The target was Protein DGCR6 from Chelicerata, and the binder was a nanobody (VHH). The site was a helical surface where hydrophobic side chains lay among charged and polar ones.

Target sequence: MNNYLTHTGPLSRAGTSASSVGLSNVLPDDLAKKERLQQRHYALFSELQQMAKDVPLNCQQRLPYELLSSLANSLLDGTVFDIVRGLKDIQMMEEQGLMETRRNVVKSQADTKIELMRRQKEQKEALLSSGAQNVDFINMAQDREFKALDQMHKEELVRVDMKIITQLDQLVSEQQVVLEKAGVPGFFVTNSPMEISIQMQLLKFIARLADSALFTSPL

Starting nanobody: EVQLVESGGGVVQPGRSLRLSCAASGFPLIFYVMSWVRQAPGKGLEWIGDIRRDGSTKYNPSLKSLVTISRDDSTNTLYLQMNSLRAEDTAIYYCAKSTLFEFGLFDLWGKGTLVTVSS

Predicted structure:
Amino acid sequence: MNNYLTHTGPLSRAGTSASSVGLSNVLPDDLAKKERLQQRHYALFSELQQMAKDVPLNCQQRLPYELLSSLANSLLDGTVFDIVRGLKDIQMMEEQGLMETRRNVVKSQADTKIELMRRQKEQKEALLSSGAQNVDFINMAQDREFKALDQMHKEELVRVDMKIITQLDQLVSEQQVVLEKAGVPGFFVTNSPMEISIQMQLLKFIARLADSALFTSPL
Amino acid sequence: EVQLVESGGGVVQPGRSLRLSCAASGFPLIFYVMSWVRQAPGKGLEWIGDIRRDGSTKYNPSLKSLVTISRDDSTNTLYLQMNSLRAEDTAIYYCAKSTLFEFGLFDLWGKGTLVTVSS
Repeated sequence: MNNYLTHTGPLSRAGTSASSVGLSNVLPDDLAKKERLQQRHYALFSELQQMAKDVPLNCQQRLPYELLSSLANSLLDGTVFDIVRGLKDIQMMEEQGLMETRRNVVKSQADTKIELMRRQKEQKEALLSSGAQNVDFINMAQDREFKALDQMHKEELVRVDMKIITQLDQLVSEQQVVLEKAGVPGFFVTNSPMEISIQMQLLKFIARLADSALFTSPL
Repeated sequence: EVQLVESGGGVVQPGRSLRLSCAASGFPLIFYVMSWVRQAPGKGLEWIGDIRRDGSTKYNPSLKSLVTISRDDSTNTLYLQMNSLRAEDTAIYYCAKSTLFEFGLFDLWGKGTLVTVSS
């Protein structure tokens, strides 16, 4: 007799509908589903343990098998895989939008510098044609003007980059909130670099498991 | 154009040091976790280490005392300093960018730079 068919006492399904609630017989389909759930849990836990052996040693100490077993249990119905996929898609789109905004600033700055140099060339030619004699003064003034513009552009990029960093940090924090609210073991809001590193390892494990139909099929 | 370009590879004698560079275009390095990865002839990819957005670093334990990762935000350049080079350090060295979530995959790689350690 194998473990999947053992009846060691009455098994009941609490909350069955219009008939009386009580200790009813377990249906054959319910037993088969319970056995598939147990097998999926063992497979998930085994894979998580295997992946945990491959991480850096300082991370291994923070991935006890109690955590991995709880995580395997949370993955059984497939909901967490869907949540992680949705988070990745939204955040990739948001990241791409932030990078495009930055590229547009850099392009605008380059265009402004090109226009300045064109205007400076015309200005210099006009002054020399009118008999201006102090070429060194003109060159120094134009160099000062270009350097001032360049400095303004550098300061603008610092402000843009700081805003983007803040928004990237917000995306990481929102990920932590979503996963914590979903009850995924090991996820909570934190700024600790080590705790974030462990959560990123757990996300790597979840993402690798999501690629397998064995773990994502309906039960 | 978004790209990573490694440089500084070449032939070097055992016991010497070498510094590799990775120039990033089209994005600031400070937004991402940036990594160095190598592939020795006939072997798989080996993670060397990374530098995080806050500037902290993490290394493969087997290489920790031999390598240092740094970056220069003003030139948007990532560096790998390697010391006490050995023949087994012969490999193609890549820099790689993680996505924000870093699910074990890099979304951008350089073409690599070859380091050959031979006497």

All structures and outcomes here were computed, with each variant judged by its predicted interface and none by experiment. Residues were numbered sequentially along each chain, without an antibody scheme, and every substitution was in the binder.

Round 1 tried Arg52→Phe in CDR2, where the arginine only grazed target Pro193. The variant was predicted to bind about as well as the starting design and was not kept. Phe52 brushed target Pro193 and Ser197, and binder Phe101 gained a backbone hydrogen bond to target Gln91. Position 52 seemed too peripheral to matter much.

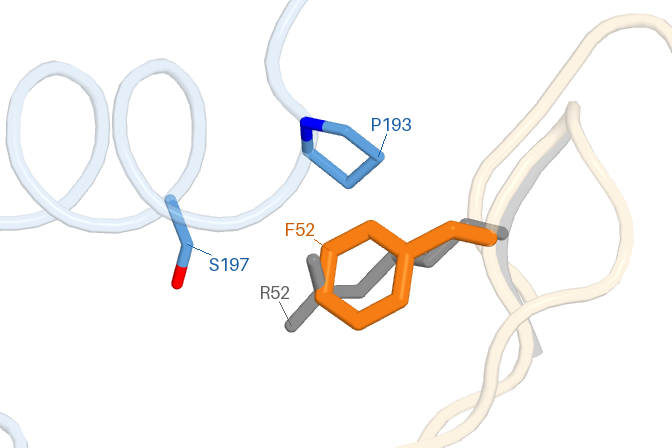
Arg52→Phe, with the old side chain in gray, the new one in orange, and target Pro193 and Ser197 in blue. Dashes in these pictures mark polar contacts in a single prediction; the description keeps to bonds found in a majority of the models.

Round 2 made Phe101→Tyr/Phe103→Val in CDR3. Phe101 had rested against target Leu87, Lys88, Gln91 and Gln175, and Phe103 against target Val84, Lys88 and Leu203. For this pair, the prediction was looser binding. The nanobody could not be placed reliably, so no new contacts could be read. An added hydroxyl or a lost ring may have spoiled the fit.

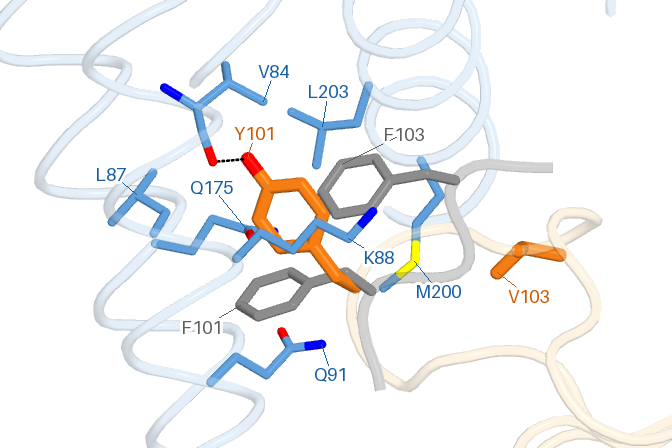
Phe101→Tyr/Phe103→Val among target Val84, Leu87, Lys88, Gln91, Gln175 and Leu203.

Round 3 combined Tyr32→Arg/Arg53→Met. Tyr32 in CDR1 had hydrogen-bonded to target Glu95 and packed against it and Met99, while Arg53 in CDR2 formed a salt bridge with target Asp169. This variant came out far worse in predicted binding, with no dependable pose. Methionine could not keep the salt bridge, and arginine lacked the ring, so either might have been responsible.

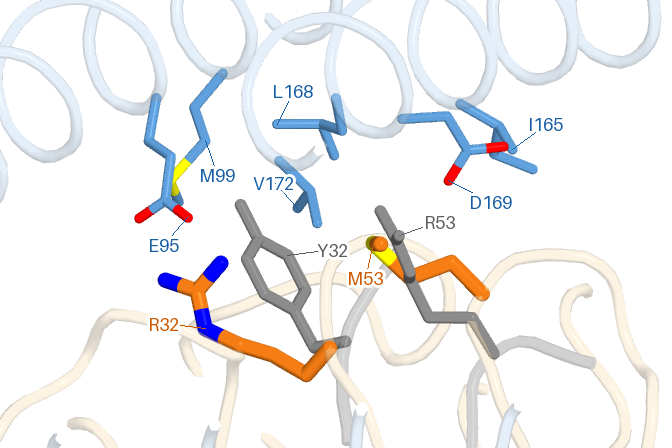
Tyr32→Arg/Arg53→Met near target Glu95, Met99, Leu168 and Asp169.

Round 4 tested Phe31→His/Phe101→Arg. Phe31 in CDR1 had lain against target Met99, Arg102, Asp161, Ile164, Ile165 and Leu168, and Phe101 against the patch around target Lys88. On this prediction, the pair would make binding much weaker. The pose was uncertain, but polar groups plausibly suited these patches poorly, especially a positive charge near Lys88.

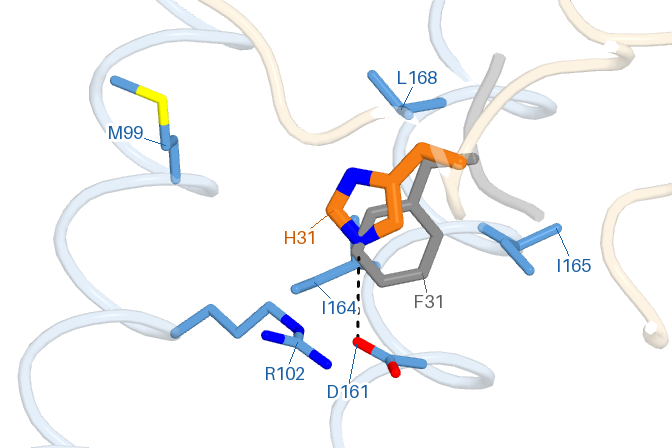
Phe31→His beside target Met99, Ile164, Ile165 and Leu168.

Round 5 made Tyr32→His alone, replacing the ring that met target Glu95 and Met99. The computed call was that binding went down, and no clear pose emerged. The shorter histidine probably could not reproduce both the reach of tyrosine's hydroxyl and its packing.

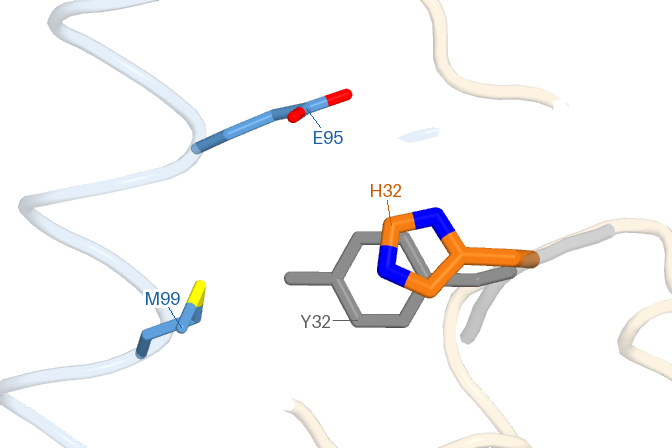
Tyr32→His with target Glu95 and Met99.

Round 6 paired Phe101→Leu/Gly104→Ser in CDR3. Phe101 had contacted target Leu87, Lys88, Gln91 and Gln175, while Gly104 just reached target Lys204. The variant was predicted to bind worse, and its placement was unresolved. Leucine may have covered less surface than the ring, or serine may have restricted the loop.

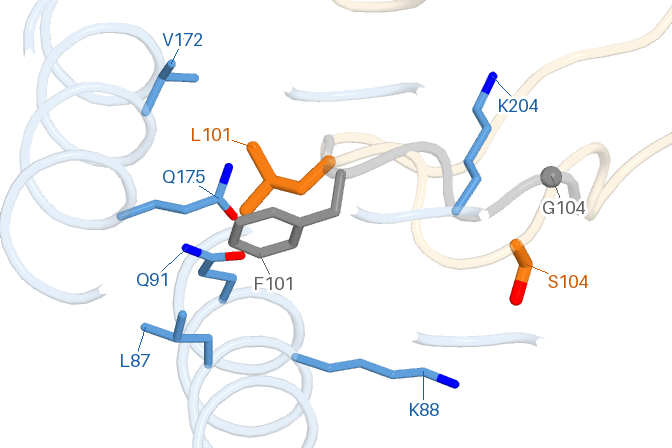
Phe101→Leu/Gly104→Ser near target Leu87, Lys88, Gln91, Gln175 and Lys204.

Round 7 introduced Pro28→Glu/Arg53→Ile. Pro28 in CDR1 had leaned on target Arg102, and Arg53 had paired with target Asp169. With these substitutions, modelled binding was far looser and no pose could be trusted. Losing the salt bridge was a plausible cause, though removing proline could also have unsettled CDR1.

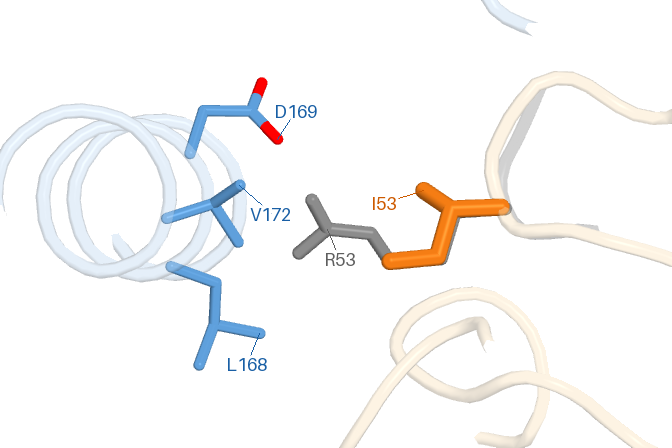
Arg53→Ile laid onto the earlier design's pose, with target Leu168, Asp169 and Val172.

Round 8 tried Tyr32→Leu, again opposite target Glu95 and Met99. The upshot was worse predicted binding, without a reliable pose. Since neither histidine nor leucine could stand in, the position appeared to favor tyrosine's combination of a broad ring and a hydrogen-bonding tip.

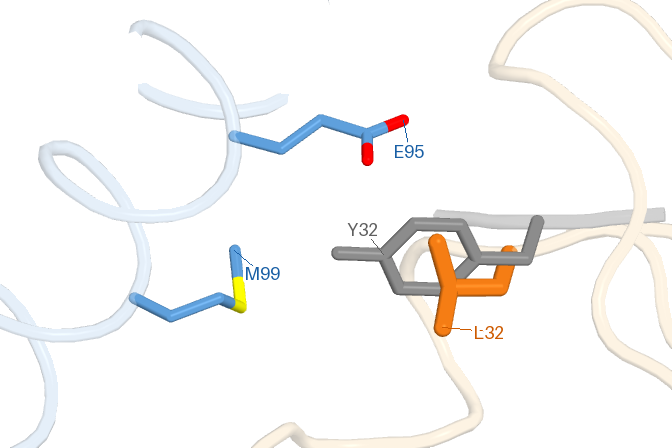
Tyr32→Leu with target Glu95 and Met99.

Round 9 made Phe31→Tyr/Leu100→Tyr. Phe31 had occupied the patch around target Ile164 and Leu168, and Leu100 in CDR3 had touched target Glu95 and Leu168. By the prediction, the pair would weaken binding. The geometry remained unsettled, but two enlarged side chains might have crowded each other near Leu168.

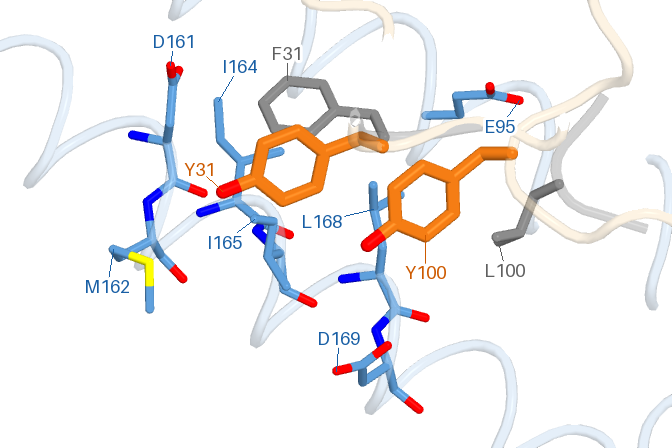
Phe31→Tyr/Leu100→Tyr laid onto the earlier design's pose, with target Glu95, Ile164, Ile165 and Leu168.

Round 10 tested Arg52→Leu/Asp54→Asn in CDR2. Arg52 had skimmed target Pro193, and Asp54 had no consistent partner. Predicted binding was flat, so the starting nanobody remained the best design so far. Leu52 also only skimmed Pro193 and Asn54 found no partner, which probably explained the indifference.

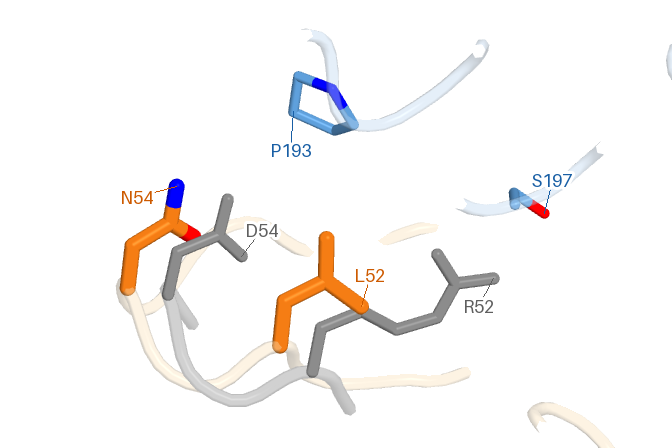
Arg52→Leu/Asp54→Asn with target Pro193 and Ser197.

Round 11 combined Arg53→Lys/Phe101→Ile, changing the partner of target Asp169 and the ring beside target Leu87 and Gln91. The variant was expected to bind worse and could not be positioned with confidence. Charge and hydrophobicity were both conserved, suggesting that shape mattered at one position or both.

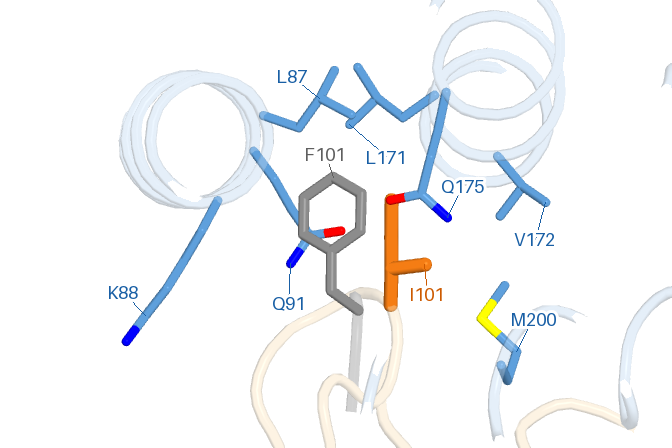
Phe101→Ile among target Leu87, Lys88, Gln91, Leu171 and Gln175.

Round 12 tried Phe31→Arg/Thr99→His. Phe31 had covered target Ile164, Ile165 and their neighbors, whereas binder Thr99 in CDR3 made no lasting contact. Here the computed binding was much looser, with no credible pose. Arginine may have been costly on a largely hydrophobic patch beside target Arg102, although His99 was not tested separately.

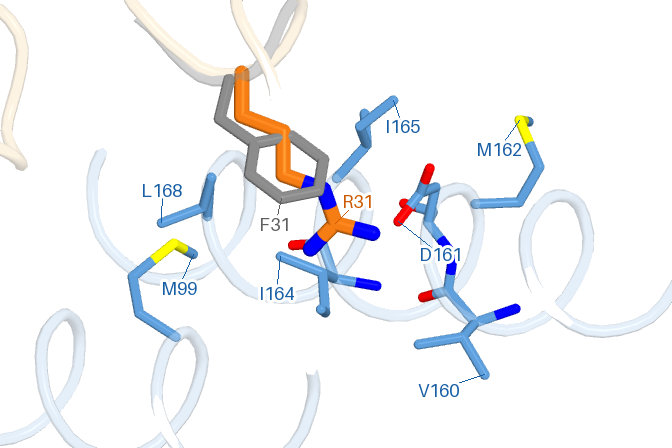
Phe31→Arg laid onto the earlier design's pose, with target Met99, Asp161, Ile164, Ile165 and Leu168.

Round 13 made Asp54→Arg, reversing the charge of a CDR2 residue with no regular target contact. The result was better predicted binding, and this became the best design so far. Arg54 packed against target Ile165 and joined binder Arg53 in pairing with target Asp169. The variant carrying neutral Asn54 had been level, so reach and positive charge probably mattered more than removal of the acid.

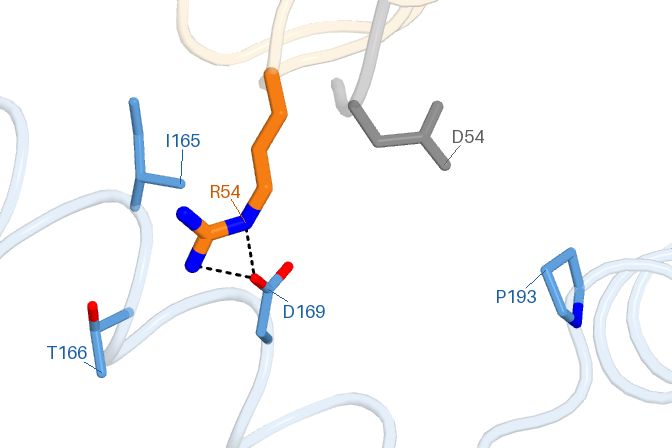
Asp54→Arg with target Ile165, Thr166, Asp169 and Pro193.

Round 14 added Arg53→Thr/Phe101→Pro to the Arg54 design. There, Arg53 touched target Leu168 and bridged to Asp169, while Phe101 lay against target Gln91 and Leu171. On this prediction, binding would be far weaker, and the pair was dropped. No firm pose was found. Threonine gave up the charge, and proline likely cost packing or distorted CDR3.

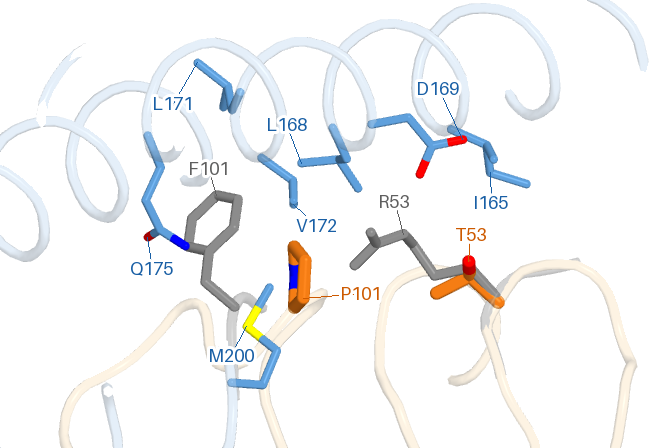
Arg53→Thr/Phe101→Pro laid onto the earlier design's pose, with target Leu168, Asp169, Leu171 and Gln175.

Round 15 tested Glu102→Gly/Leu105→Asp in CDR3. Binder Glu102 had rested on target Met200, and Leu105 had no stable partner. The call was that predicted binding went up, and both substitutions were carried forward with Arg54. Gly102 made a backbone-to-backbone hydrogen bond with target Lys204, and Asp105 formed salt bridges with target Lys204 and Arg208. Glycine may have let the loop approach while aspartate matched the basic patch, but their shares could not be separated.

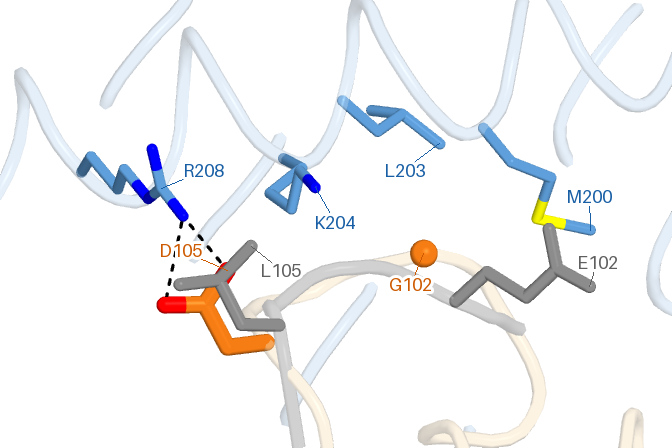
Glu102→Gly/Leu105→Asp with target Met200, Leu203, Lys204 and Arg208.

Round 16 made Phe31→Ala/Gly104→Glu. Phe31 still contacted target Met99, Arg102, Asp161, Ile164, Ile165 and Leu168, and Gly104 grazed target Lys204. The variant was predicted to bind better and became the best design so far. Ala31 only brushed Ile164, Ile165 and Leu168, while Glu104 formed a salt bridge with target Lys88. Binder Phe27 and Pro28 gained packing on target Met99, and Pro28 also on Asp161. Binder Trp47, Arg53 and Arg54 lost their packing on target Pro56, Leu168 and Ile165, respectively. A small residue at 31 may have let CDR1 settle differently, though neither substitution was tried alone.

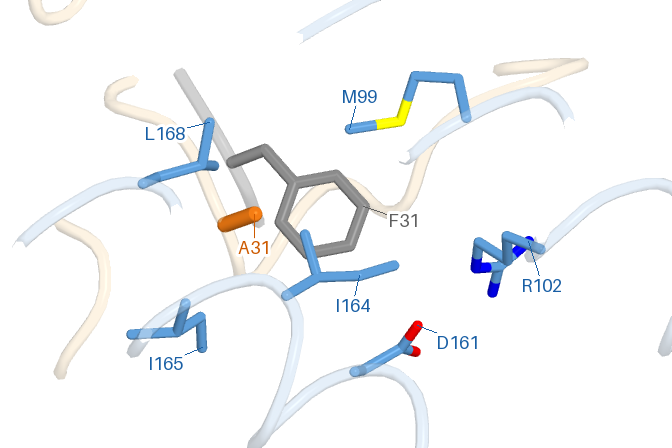
Phe31→Ala with target Met99, Arg102, Asp161, Ile164, Ile165 and Leu168.

Round 17 tried Ile30→Leu/Ala31→Leu in CDR1. Ile30 had lightly touched target Asp161, Met162 and Ile165, as Ala31 had Ile164, Ile165 and Leu168. For this pair, predicted binding was far looser, and it was not kept. Leu30 packed against target Asp161, and Leu31 against target Met99, Ile164 and Ile165. Binder Arg53 regained target Leu168, and Arg54 regained Ile165 and its bridge to Asp169. However, binder Phe27 lost target Met99, Pro28 lost Asp161, and binder Lys97 lost a salt bridge with target Glu95. The leucines may have displaced a better arrangement, but the contacts did not explain so large a drop.

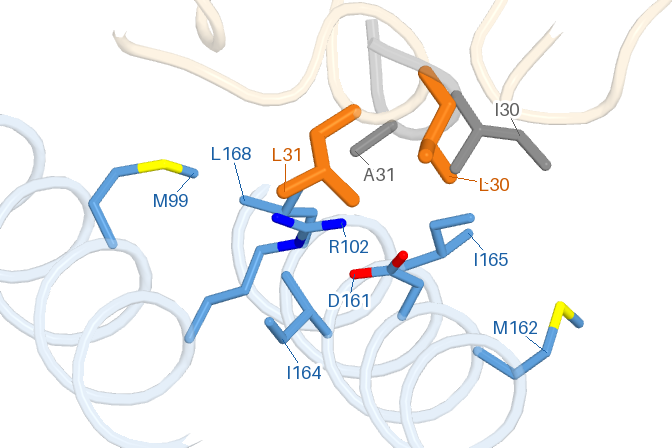
Ile30→Leu/Ala31→Leu with target Met99, Asp161, Met162, Ile164 and Ile165.

Round 18 made Glu104→Lys, reversing the charge that paired with target Lys88. Predicted binding came out about the same, and Glu104 stayed. Lys104 lost the bridge and merely grazed target Lys204. The bridge therefore seemed dispensable, which pointed indirectly to Ala31 in round 16 without excluding a benefit from replacing Gly104.

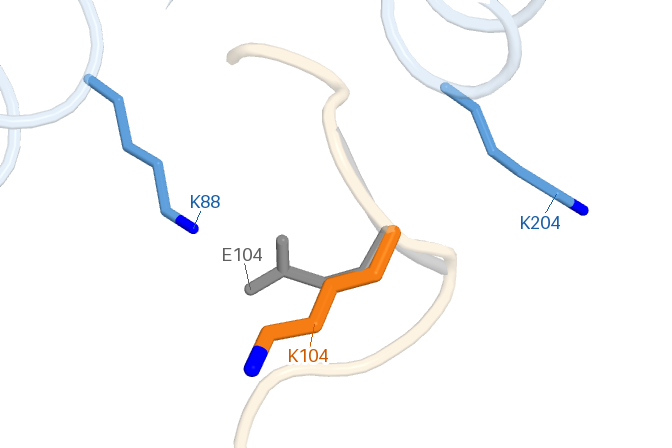
Glu104→Lys with target Lys88 and Lys204.

The best design overall was that of round 16, carrying Phe31→Ala/Asp54→Arg/Glu102→Gly/Gly104→Glu/Leu105→Asp. It ranked far above the start in predicted binding, and its interface was modelled with confidence.

Final nanobody: EVQLVESGGGVVQPGRSLRLSCAASGFPLIAYVMSWVRQAPGKGLEWIGDIRRRGSTKYNPSLKSLVTISRDDSTNTLYLQMNSLRAEDTAIYYCAKSTLFGFEDFDLWGKGTLVTVSS

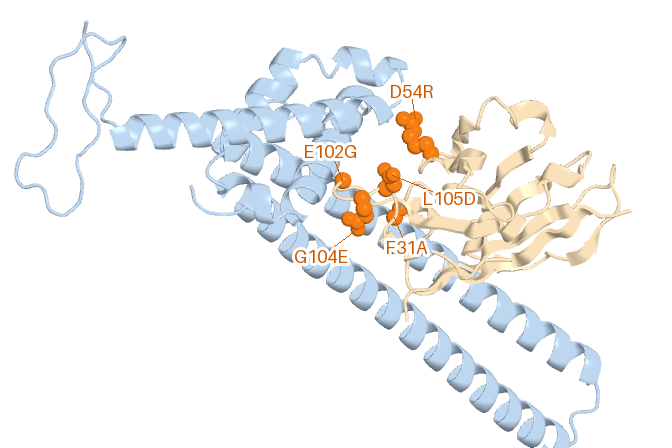
The final complex, with the target in pale blue, the binder in pale orange, and side chains that differ from the start as orange spheres.

The predictions favored a hydrophobic CDR3 center, with binder Leu100 on target Leu168, Phe101 on target Gln91, Leu171 and Val172, and Phe103 on target Val84, Leu87 and Lys88. Every variant that altered these residues fared worse, though always with two substitutions at once. In CDR1, single substitutions supported keeping tyrosine at 32 for target Glu95 and Met99. The top design had a small alanine at 31, with binder Phe27 and Pro28 packing against target Met99.

Around that center, the predictions favored complementary charges: binder Arg53 facing target Asp169, Lys97 facing target Glu95, and Asp105, introduced with Gly102, facing target Lys204. Arginine was preferred to aspartate at binder position 54, although its contacts did not persist in the final model. Positions 52 and 104 tolerated quite different side chains. The changes to avoid were removing the rings at 32, 101 or 103, replacing Arg53 and, judging from paired substitutions, putting histidine, tyrosine, arginine or leucine at 31.